User: The target is transcription elongation factor SPT4 from Basidiomycota.

Target sequence: MSSANTAAKLRACLRCNFAQTAREFHTKGCPNCQEILDMQGSQERVADFTTSNFDGLICMLQPEQSWVAKWQRIEKRIPGLYAVKVVGRLPEGYE

Starting nanobody, numbered sequentially: QLQLVESGGGLVQPGGSLRLSCEASGFTFSLNYMAWYRQAPGKQRELVAFIQTESIGLYADSVKGRFTISRDNAKNTVYLQMNSLRPEDTAIYYCAKITGRYSGGMDAYWGKGTPVTVSS

The two are predicted to dock like this:
């Protein structure tokens, strides 16, 4: 069984929708956005750039080769869990 | 110097099990995302498993329920436990370090691979 520990509370990156815990964002940053959001090692940036206010999760493993994924512009992300709908806005200057 | 060294591959009968290991060096292992890919002869390299956290692994449908990815940050090692192996699991298995790019897409650094053959 490929289960995860479901007791953890997930947050979504406000820029790319990648979903993981605040601790994981603090430890590794956002895998897609670390270069600009710089969350690694910063509780403040994790709080500012992620949110628990999201609906739905989707598992994205290999969208990069699909013509449909390219049409929907989702092929440019690493594999992982992503929030489907995120409520919140990035602070100005980080888009 | 960045290095990924896979081991644990071999010949196994259908229904058998193997545990692959990938020992990493040259980067801060605990801060990076790791995956296993495989490539069968004549086919494209495909994602098998991605470890998002120490407790969250994601799997290709073809291996779900049979394979388990895990990592040990103290040993700089990522594992793939493969159970109930089938002939179609025959491939070279590659460990990968995965990084997303700000502009989109991803970068992958590959190990040299460890061959797995599932044959009666």
């Amino acid at each position: 069984m490929s289960s995860a520990n479901t007791a953890a509370k997930l947050r979504a990156c406000l820029r790319c929708n990648f979903a993981q815990t605040a601790r994981e964002f603090h430890t590794k940053g956002c895998p897609n956005c670390q270069e600009i959001l710089d969350m690694q090692g910063s509780q403040e940036r994790v709080a500012d750039f992620t949110t628990s206010n999201f609906d739905g999760l989707i598992c994205m493993l290999q969208p990069e080769q699909s013509w449909v994924a390219k049409w929907q512009r989702i092929e440019k992300r690493i594999p992982g869990l992503y929030a489907v709908k995120v409520v919140g806005r990035l602070p100005e200057g980080y888009e | 110097q960045l290095q990924l060294v896979e081991s644990g591959g071999g010949l196994v009968q259908p229904g058998g099990s193997l545990r692959l290991s990938c020992e990493a060096s040259g980067f801060t292992f605990s801060l990076n995302y790791m995956a296993w890919y495989r490539q069968a002869p004549g086919k494209q390299r495909e994602l098998v498993a991605f470890i998002q956290t120490e407790s969250i692994g994601l799997y290709a449908d073809s291996v779900k329920g049979r394979f388990t990815i895990s990592r040990d940050n103290a040993k700089n090692t990522v594992y793939l436990q493969m159970n109930s192996l089938r002939p179609e699991d025959t491939a070279i298995y590659y460990c990968a370090k995965i990084t997303g790019r700000y502009s989109g897409g991803m970068d992958a650094y590959w190990g040299k691979g460890t061959p797995v053959t599932v044959s009666s």

Model: All structures and binding effects discussed here are computed predictions rather than measurements.

User: Is Y59→A in the binder predicted to harm or help the complex?

Model: It is predicted to harm it. Y59, in the binder's CDR2 loop, only grazes target L61, yet the alanine mutant cannot be placed reliably on the target. So slight a contact does not explain the loss; the ring may instead support the binder's own structure. The starting sequence remains the working design.

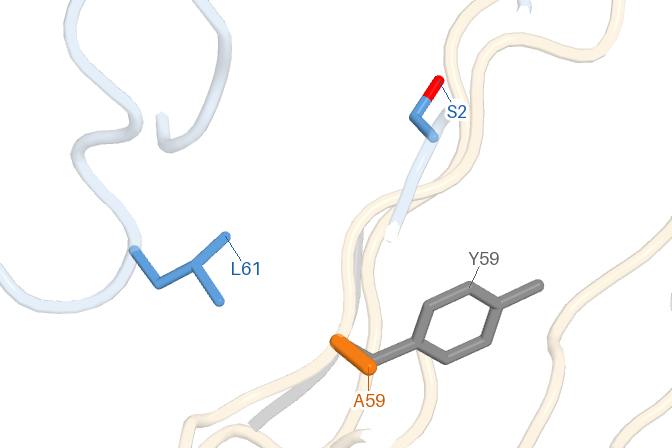
Y59→A is shown near target S2 and L61, with the old side chain gray, the new one orange and target residues blue. In every panel, a dashed line is a polar contact in that particular model; a bond that most other predictions lack is treated as absent in the text.

User: Is Y33→D likely to make the binder stickier?

Model: No, likely far less sticky. Y33 in CDR1 hydrogen-bonds to target Q20 and rests against K28 and P31. With aspartate, no dependable binding arrangement emerges. A short, charged side chain probably cannot cover the same surface or reach the same partner.

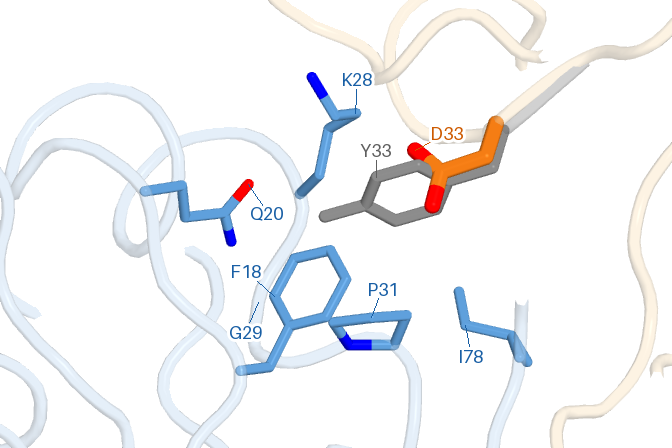
Y33→D is overlaid on the earlier pose, near target Q20, K28 and P31.

User: How would you tag the prediction for Q52→N: better, worse or tie?

Model: Worse, by a wide margin. Q52 in CDR2 lies against target F18 and hydrogen-bonds to the target backbone at A19 and L81, while its own backbone bonds to target K28. The mutant's placement is uncertain. Asparagine keeps the amide but is one carbon shorter, which suggests that reach matters here.

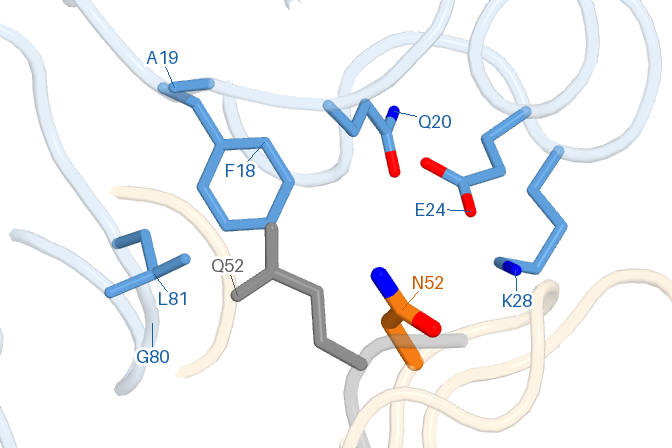
Q52→N is overlaid on the earlier pose, near target F18, A19, K28 and L81.

User: Is I56→L expected to be harmful or helpful?

Model: Helpful, in the prediction, and L56 enters the working design. Both residues only brush target L81 from CDR2, and binder L58 actually loses its packing against L81. Leucine is similarly hydrophobic but branches farther from the backbone, which might suit the loop. The contacts themselves do not explain the gain.

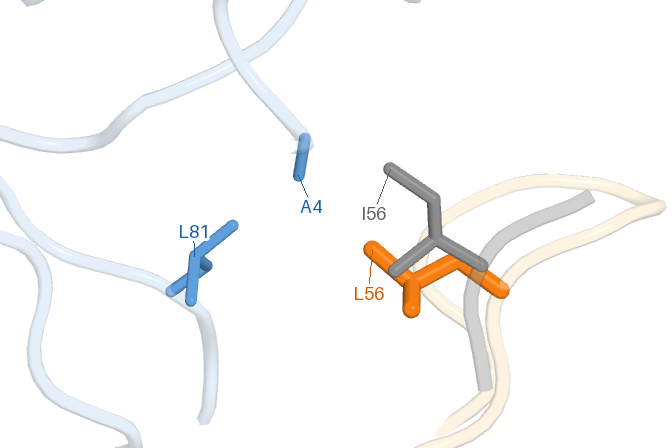
I56→L is shown beside target A4 and L81.

User: Should G105→D make the binder stickier?

Model: No, binding is likely about unchanged. G105 in CDR3 makes a backbone-to-backbone hydrogen bond with target K76. Aspartate gives that up and sits against target E75, bringing like charges together, while binder R101 gains a salt bridge to target E35. These effects may offset each other. G105 stays.

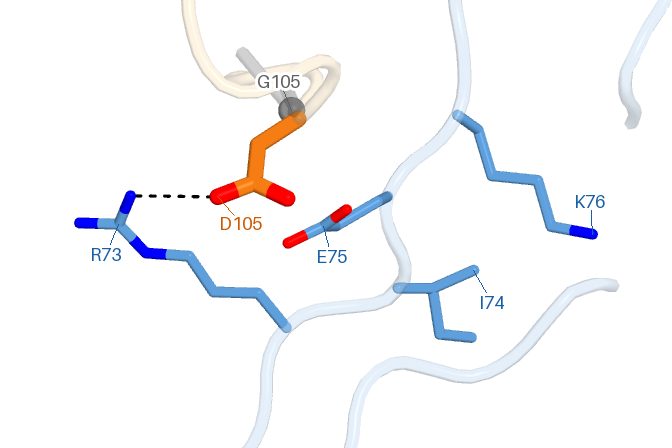
G105→D is shown with target R73, I74, E75 and K76.

User: Is N32→Q in the binder predicted to be better, worse or a tie?

Model: A tie, so it is not carried forward. Either amide at this CDR1 position makes only glancing contact with target K28, so the extra length seems to add little. Binder R71 comes close to the similarly positive K28, without an evident net cost.

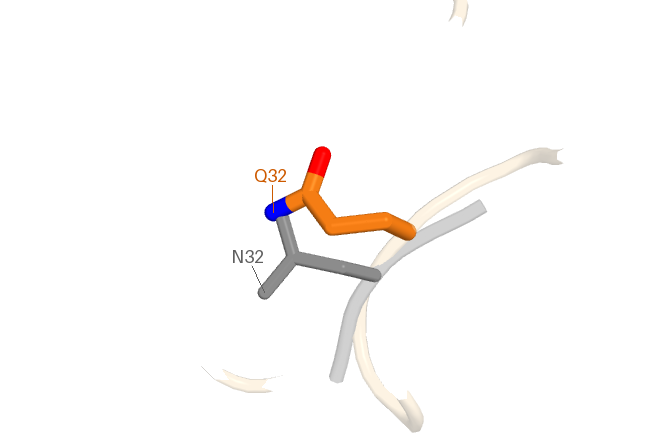
Binder N32→Q is shown with no target residue close enough to be drawn.

User: Would Y33→N harm or help the modelled complex?

Model: It is predicted to do great harm. In the working design, Y33 nestles against target F18, K28 and P31 and hydrogen-bonds to Q20 and the G29 backbone. Asparagine leaves the binder without a convincing placement. Since it is neutral and fares badly like aspartate, losing the large aromatic side chain is the likelier problem in both.

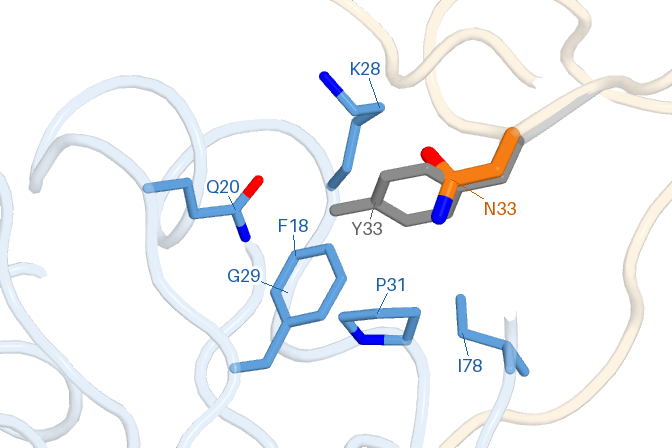
Y33→N is overlaid on the earlier pose, among target F18, Q20, K28, G29 and P31.

User: Is Y102→G likely to make the binder stickier?

Model: Yes, likely stickier, and G102 joins the working design. The CDR3 tyrosine lies against target R15, E35 and I36, while its backbone hydrogen-bonds to target R15 and N32. Glycine sheds the packing, keeps those bonds and adds a backbone bond to E35. Binder Y33 also gains contact with target I78. Glycine's flexibility may let the backbone fit this polar patch better.

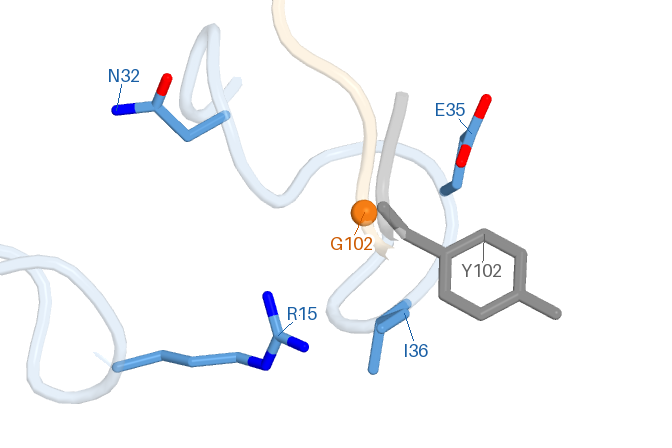
Y102→G is shown with target R15, N32, E35 and I36.

User: Which tag fits the prediction for F50→I: better, worse or tie?

Model: Worse. The F50 ring in CDR2 covers target I78, P79 and G80, whereas isoleucine merely skims L61 and P79. Binder Q52 and L58 pick up packing against target L81, but Q52 loses its backbone bond to target K28. A broad, flat ring seems to match this stretch better than a branched chain.

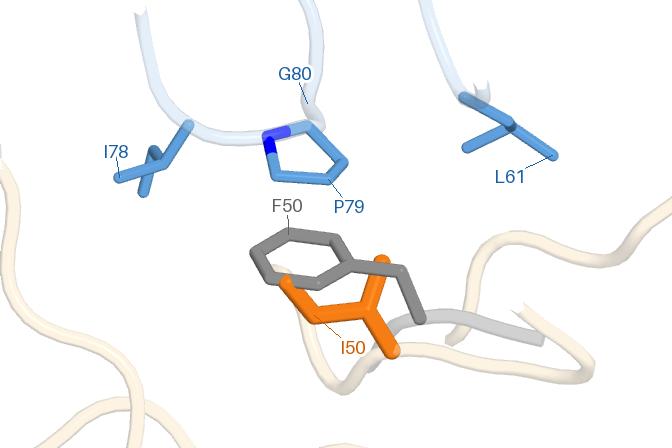
F50→I is shown with target L61, I78, P79 and G80.

User: Is Y59→V predicted to be harmful or helpful?

Model: Very harmful, by the prediction. Valine grazes target L61 just as tyrosine does, and binder M106 even gains contact with target P79, so the contacts do not account for the drop. Taken with the alanine mutant, this hints at a structural role for Y59 that smaller residues cannot fill.

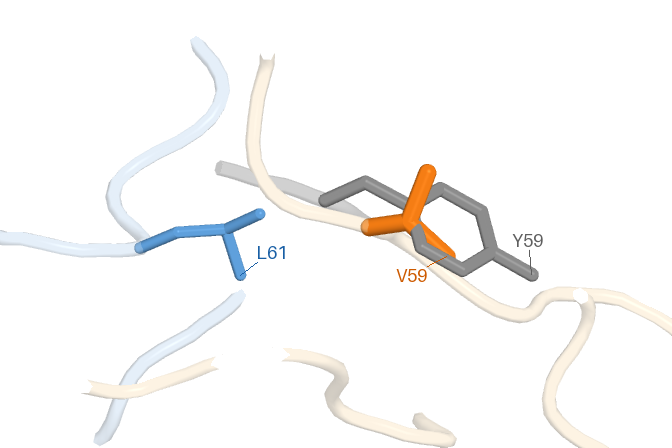
Y59→V is shown beside target L61.

User: Would you expect S103→F to make the binder stickier?

Model: No, likely about the same. Serine in CDR3 hardly reaches target E35, while phenylalanine settles against the hydrophobic target I36. Binder R101 gains a salt bridge to E35, but binder Y33 loses its contact with target I78. The trade appears to bring no net benefit, and S103 stays.

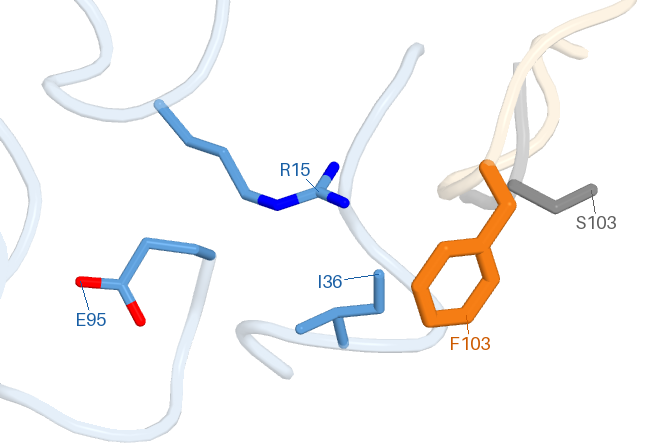
S103→F is shown with target R15, I36 and E95.

User: Better, worse or tie: what is predicted for T53→S?

Model: Better, so the working design takes S53. Threonine in CDR2 presses against E24 on a target helix, while serine, lacking the methyl group, only just touches it. The smaller residue may ease crowding beside the glutamate, although no new contact explains the gain.

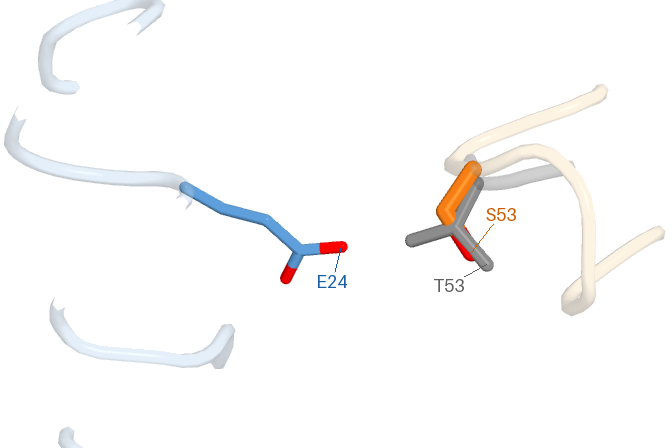
T53→S is shown next to target E24.

User: Is S53→N expected to harm or help the complex?

Model: It is expected to harm it. Asparagine turns serine's faint contact with target E24 into a hydrogen bond, but such a bond need not repay the cost of shedding water and fixing a side chain in place. With threonine and asparagine both behind serine, small size seems to matter more.

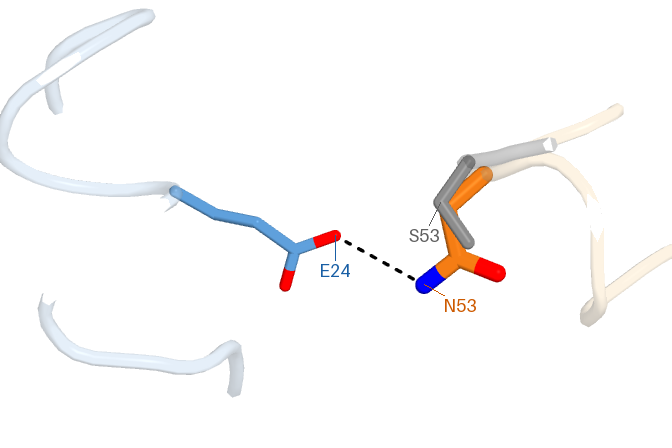
S53→N is shown next to target E24.

User: Is Y33→D likely to make the current working design stickier?

Model: No, again likely far less sticky. Y33 now contacts target F18, K28, P31 and I78 and still hydrogen-bonds to Q20, whereas the aspartate mutant has no trustworthy placement. The mutations adopted elsewhere apparently do not relieve the dependence on this ring.

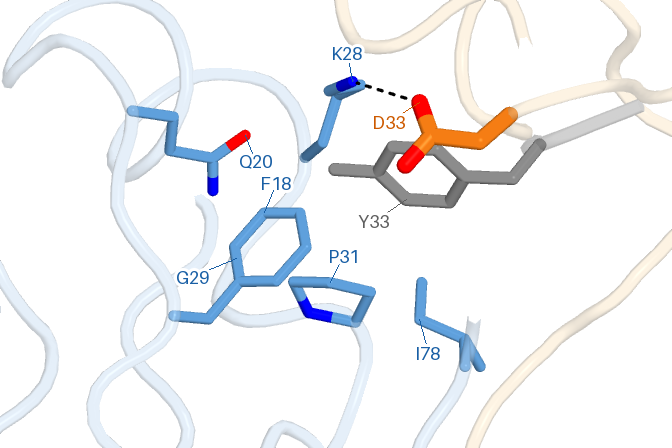
Y33→D is shown among target F18, Q20, K28, P31 and I78.

User: Tag the predicted result of L58→N as better, worse or tie.

Model: Far worse. L58 in CDR2 fits against target L61 and G80, and with asparagine the complex cannot be modelled with confidence. The side chains are similar in size, so the likely trouble is putting a polar amide on a nonpolar patch.

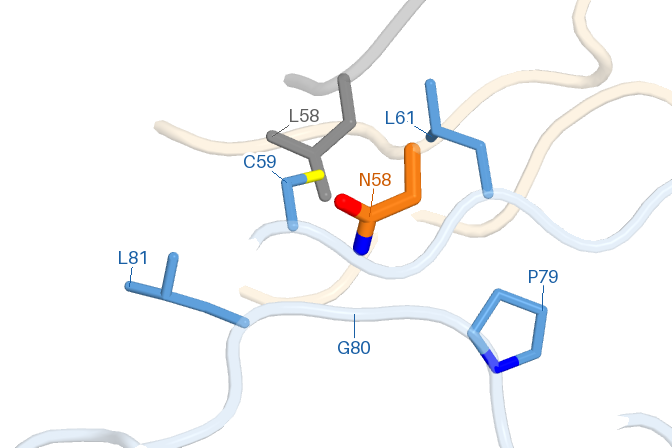
L58→N is shown with target C59, L61, P79, G80 and L81.

User: Is G104→K harmful or helpful in the prediction?

Model: Neither; it is predicted to be roughly neutral. G104 in CDR3 skirts target E75, K76 and R77, and lysine finds no lasting partner. Binder F50 loses its packing on target I78, and binder G100 and G102 lose backbone bonds to target P31 and R15, respectively. Why these losses cost so little is unclear. G104 stays.

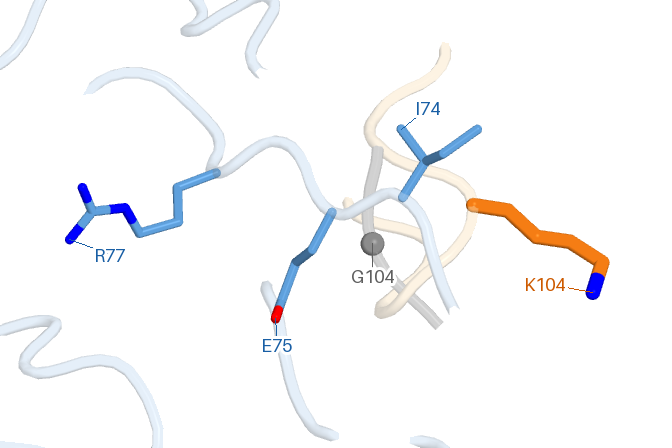
G104→K is shown with target I74, E75 and R77.

User: Is M106→D likely to give a stickier binder?

Model: No, binding is likely little changed. M106 in CDR3 leans on target I78, while aspartate holds no consistent contact. Binder L31 loses its packing on target T27, and the G100 and G102 bonds to target P31 and R15 go too. Binder D107, however, gains packing and a salt bridge with target K76, which may compensate. M106 stays.

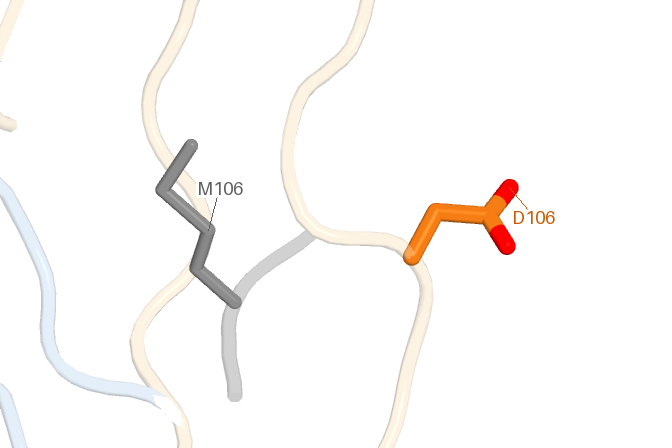
M106→D is shown with the old binder overlaid on the new pose and no target residue near enough to draw.

User: Does G105→R come out better, worse or tied in the prediction?

Model: Much worse. Arginine loses glycine's backbone bond to target K76 and scarcely touches that residue, while binder F50 loses contact with target I78. Aspartate gives up the same bond and ties, so that loss alone is an unlikely cause. Arginine's bulk, or its positive charge near K76, may be responsible.

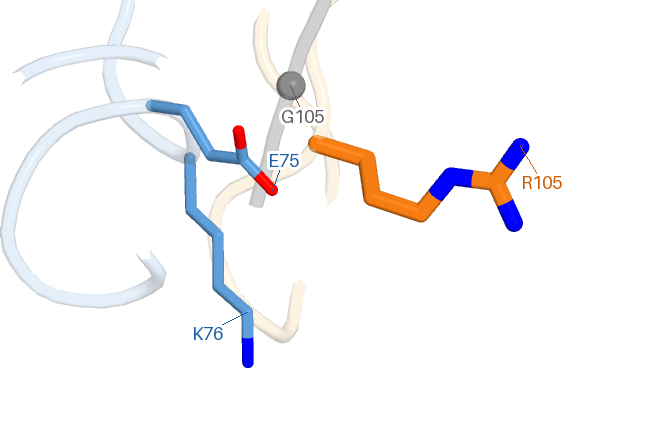
G105→R is shown with target E75 and K76.

User: Which design is best overall?

Model: The working design carrying I56→L + Y102→G + T53→S. It is predicted to bind far better than the start, with moderate confidence in the modelled interface.

Its sequence: QLQLVESGGGLVQPGGSLRLSCEASGFTFSLNYMAWYRQAPGKQRELVAFIQSESLGLYADSVKGRFTISRDNAKNTVYLQMNSLRPEDTAIYYCAKITGRGSGGMDAYWGKGTPVTVSS

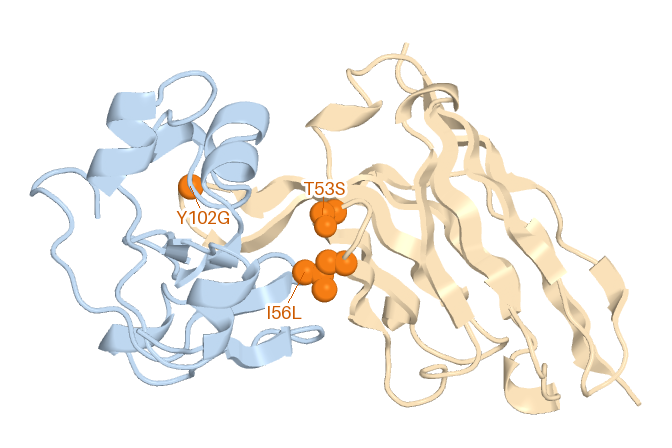
The whole final complex is shown with the target pale blue, the binder pale orange and the side chains that differ from the start as orange spheres.

User: What does this target want from a binder?

Model: The predictions favor an interface anchored in CDR1 and CDR2. Binder position 33 calls for tyrosine, which spans target F18, K28, P31 and I78 and bonds to Q20. Position 52 calls for glutamine, long enough to reach the target backbone at A19 and L81. Aromatic F50 and hydrophobic L58 cover the patch formed by target L61 and I78 to G80. Y59 is worth keeping despite its slight contact. Binder L31, L47 and I98 add packing, but no mutant tests them.

Around that core, the predictions prefer leucine at binder position 56, which rests on target L81 in the final model, and a small serine at 53. CDR3 binds largely through its backbone at G100, G102 and G105, with glycine preferred over tyrosine at 102. The mutations tried at binder positions 32, 103, 104 and 106 make little difference.

They argue against short polar residues at binder position 33, a shorter amide at 52, isoleucine at 50, asparagine at 53 or 58, small residues at 59 and arginine at 105.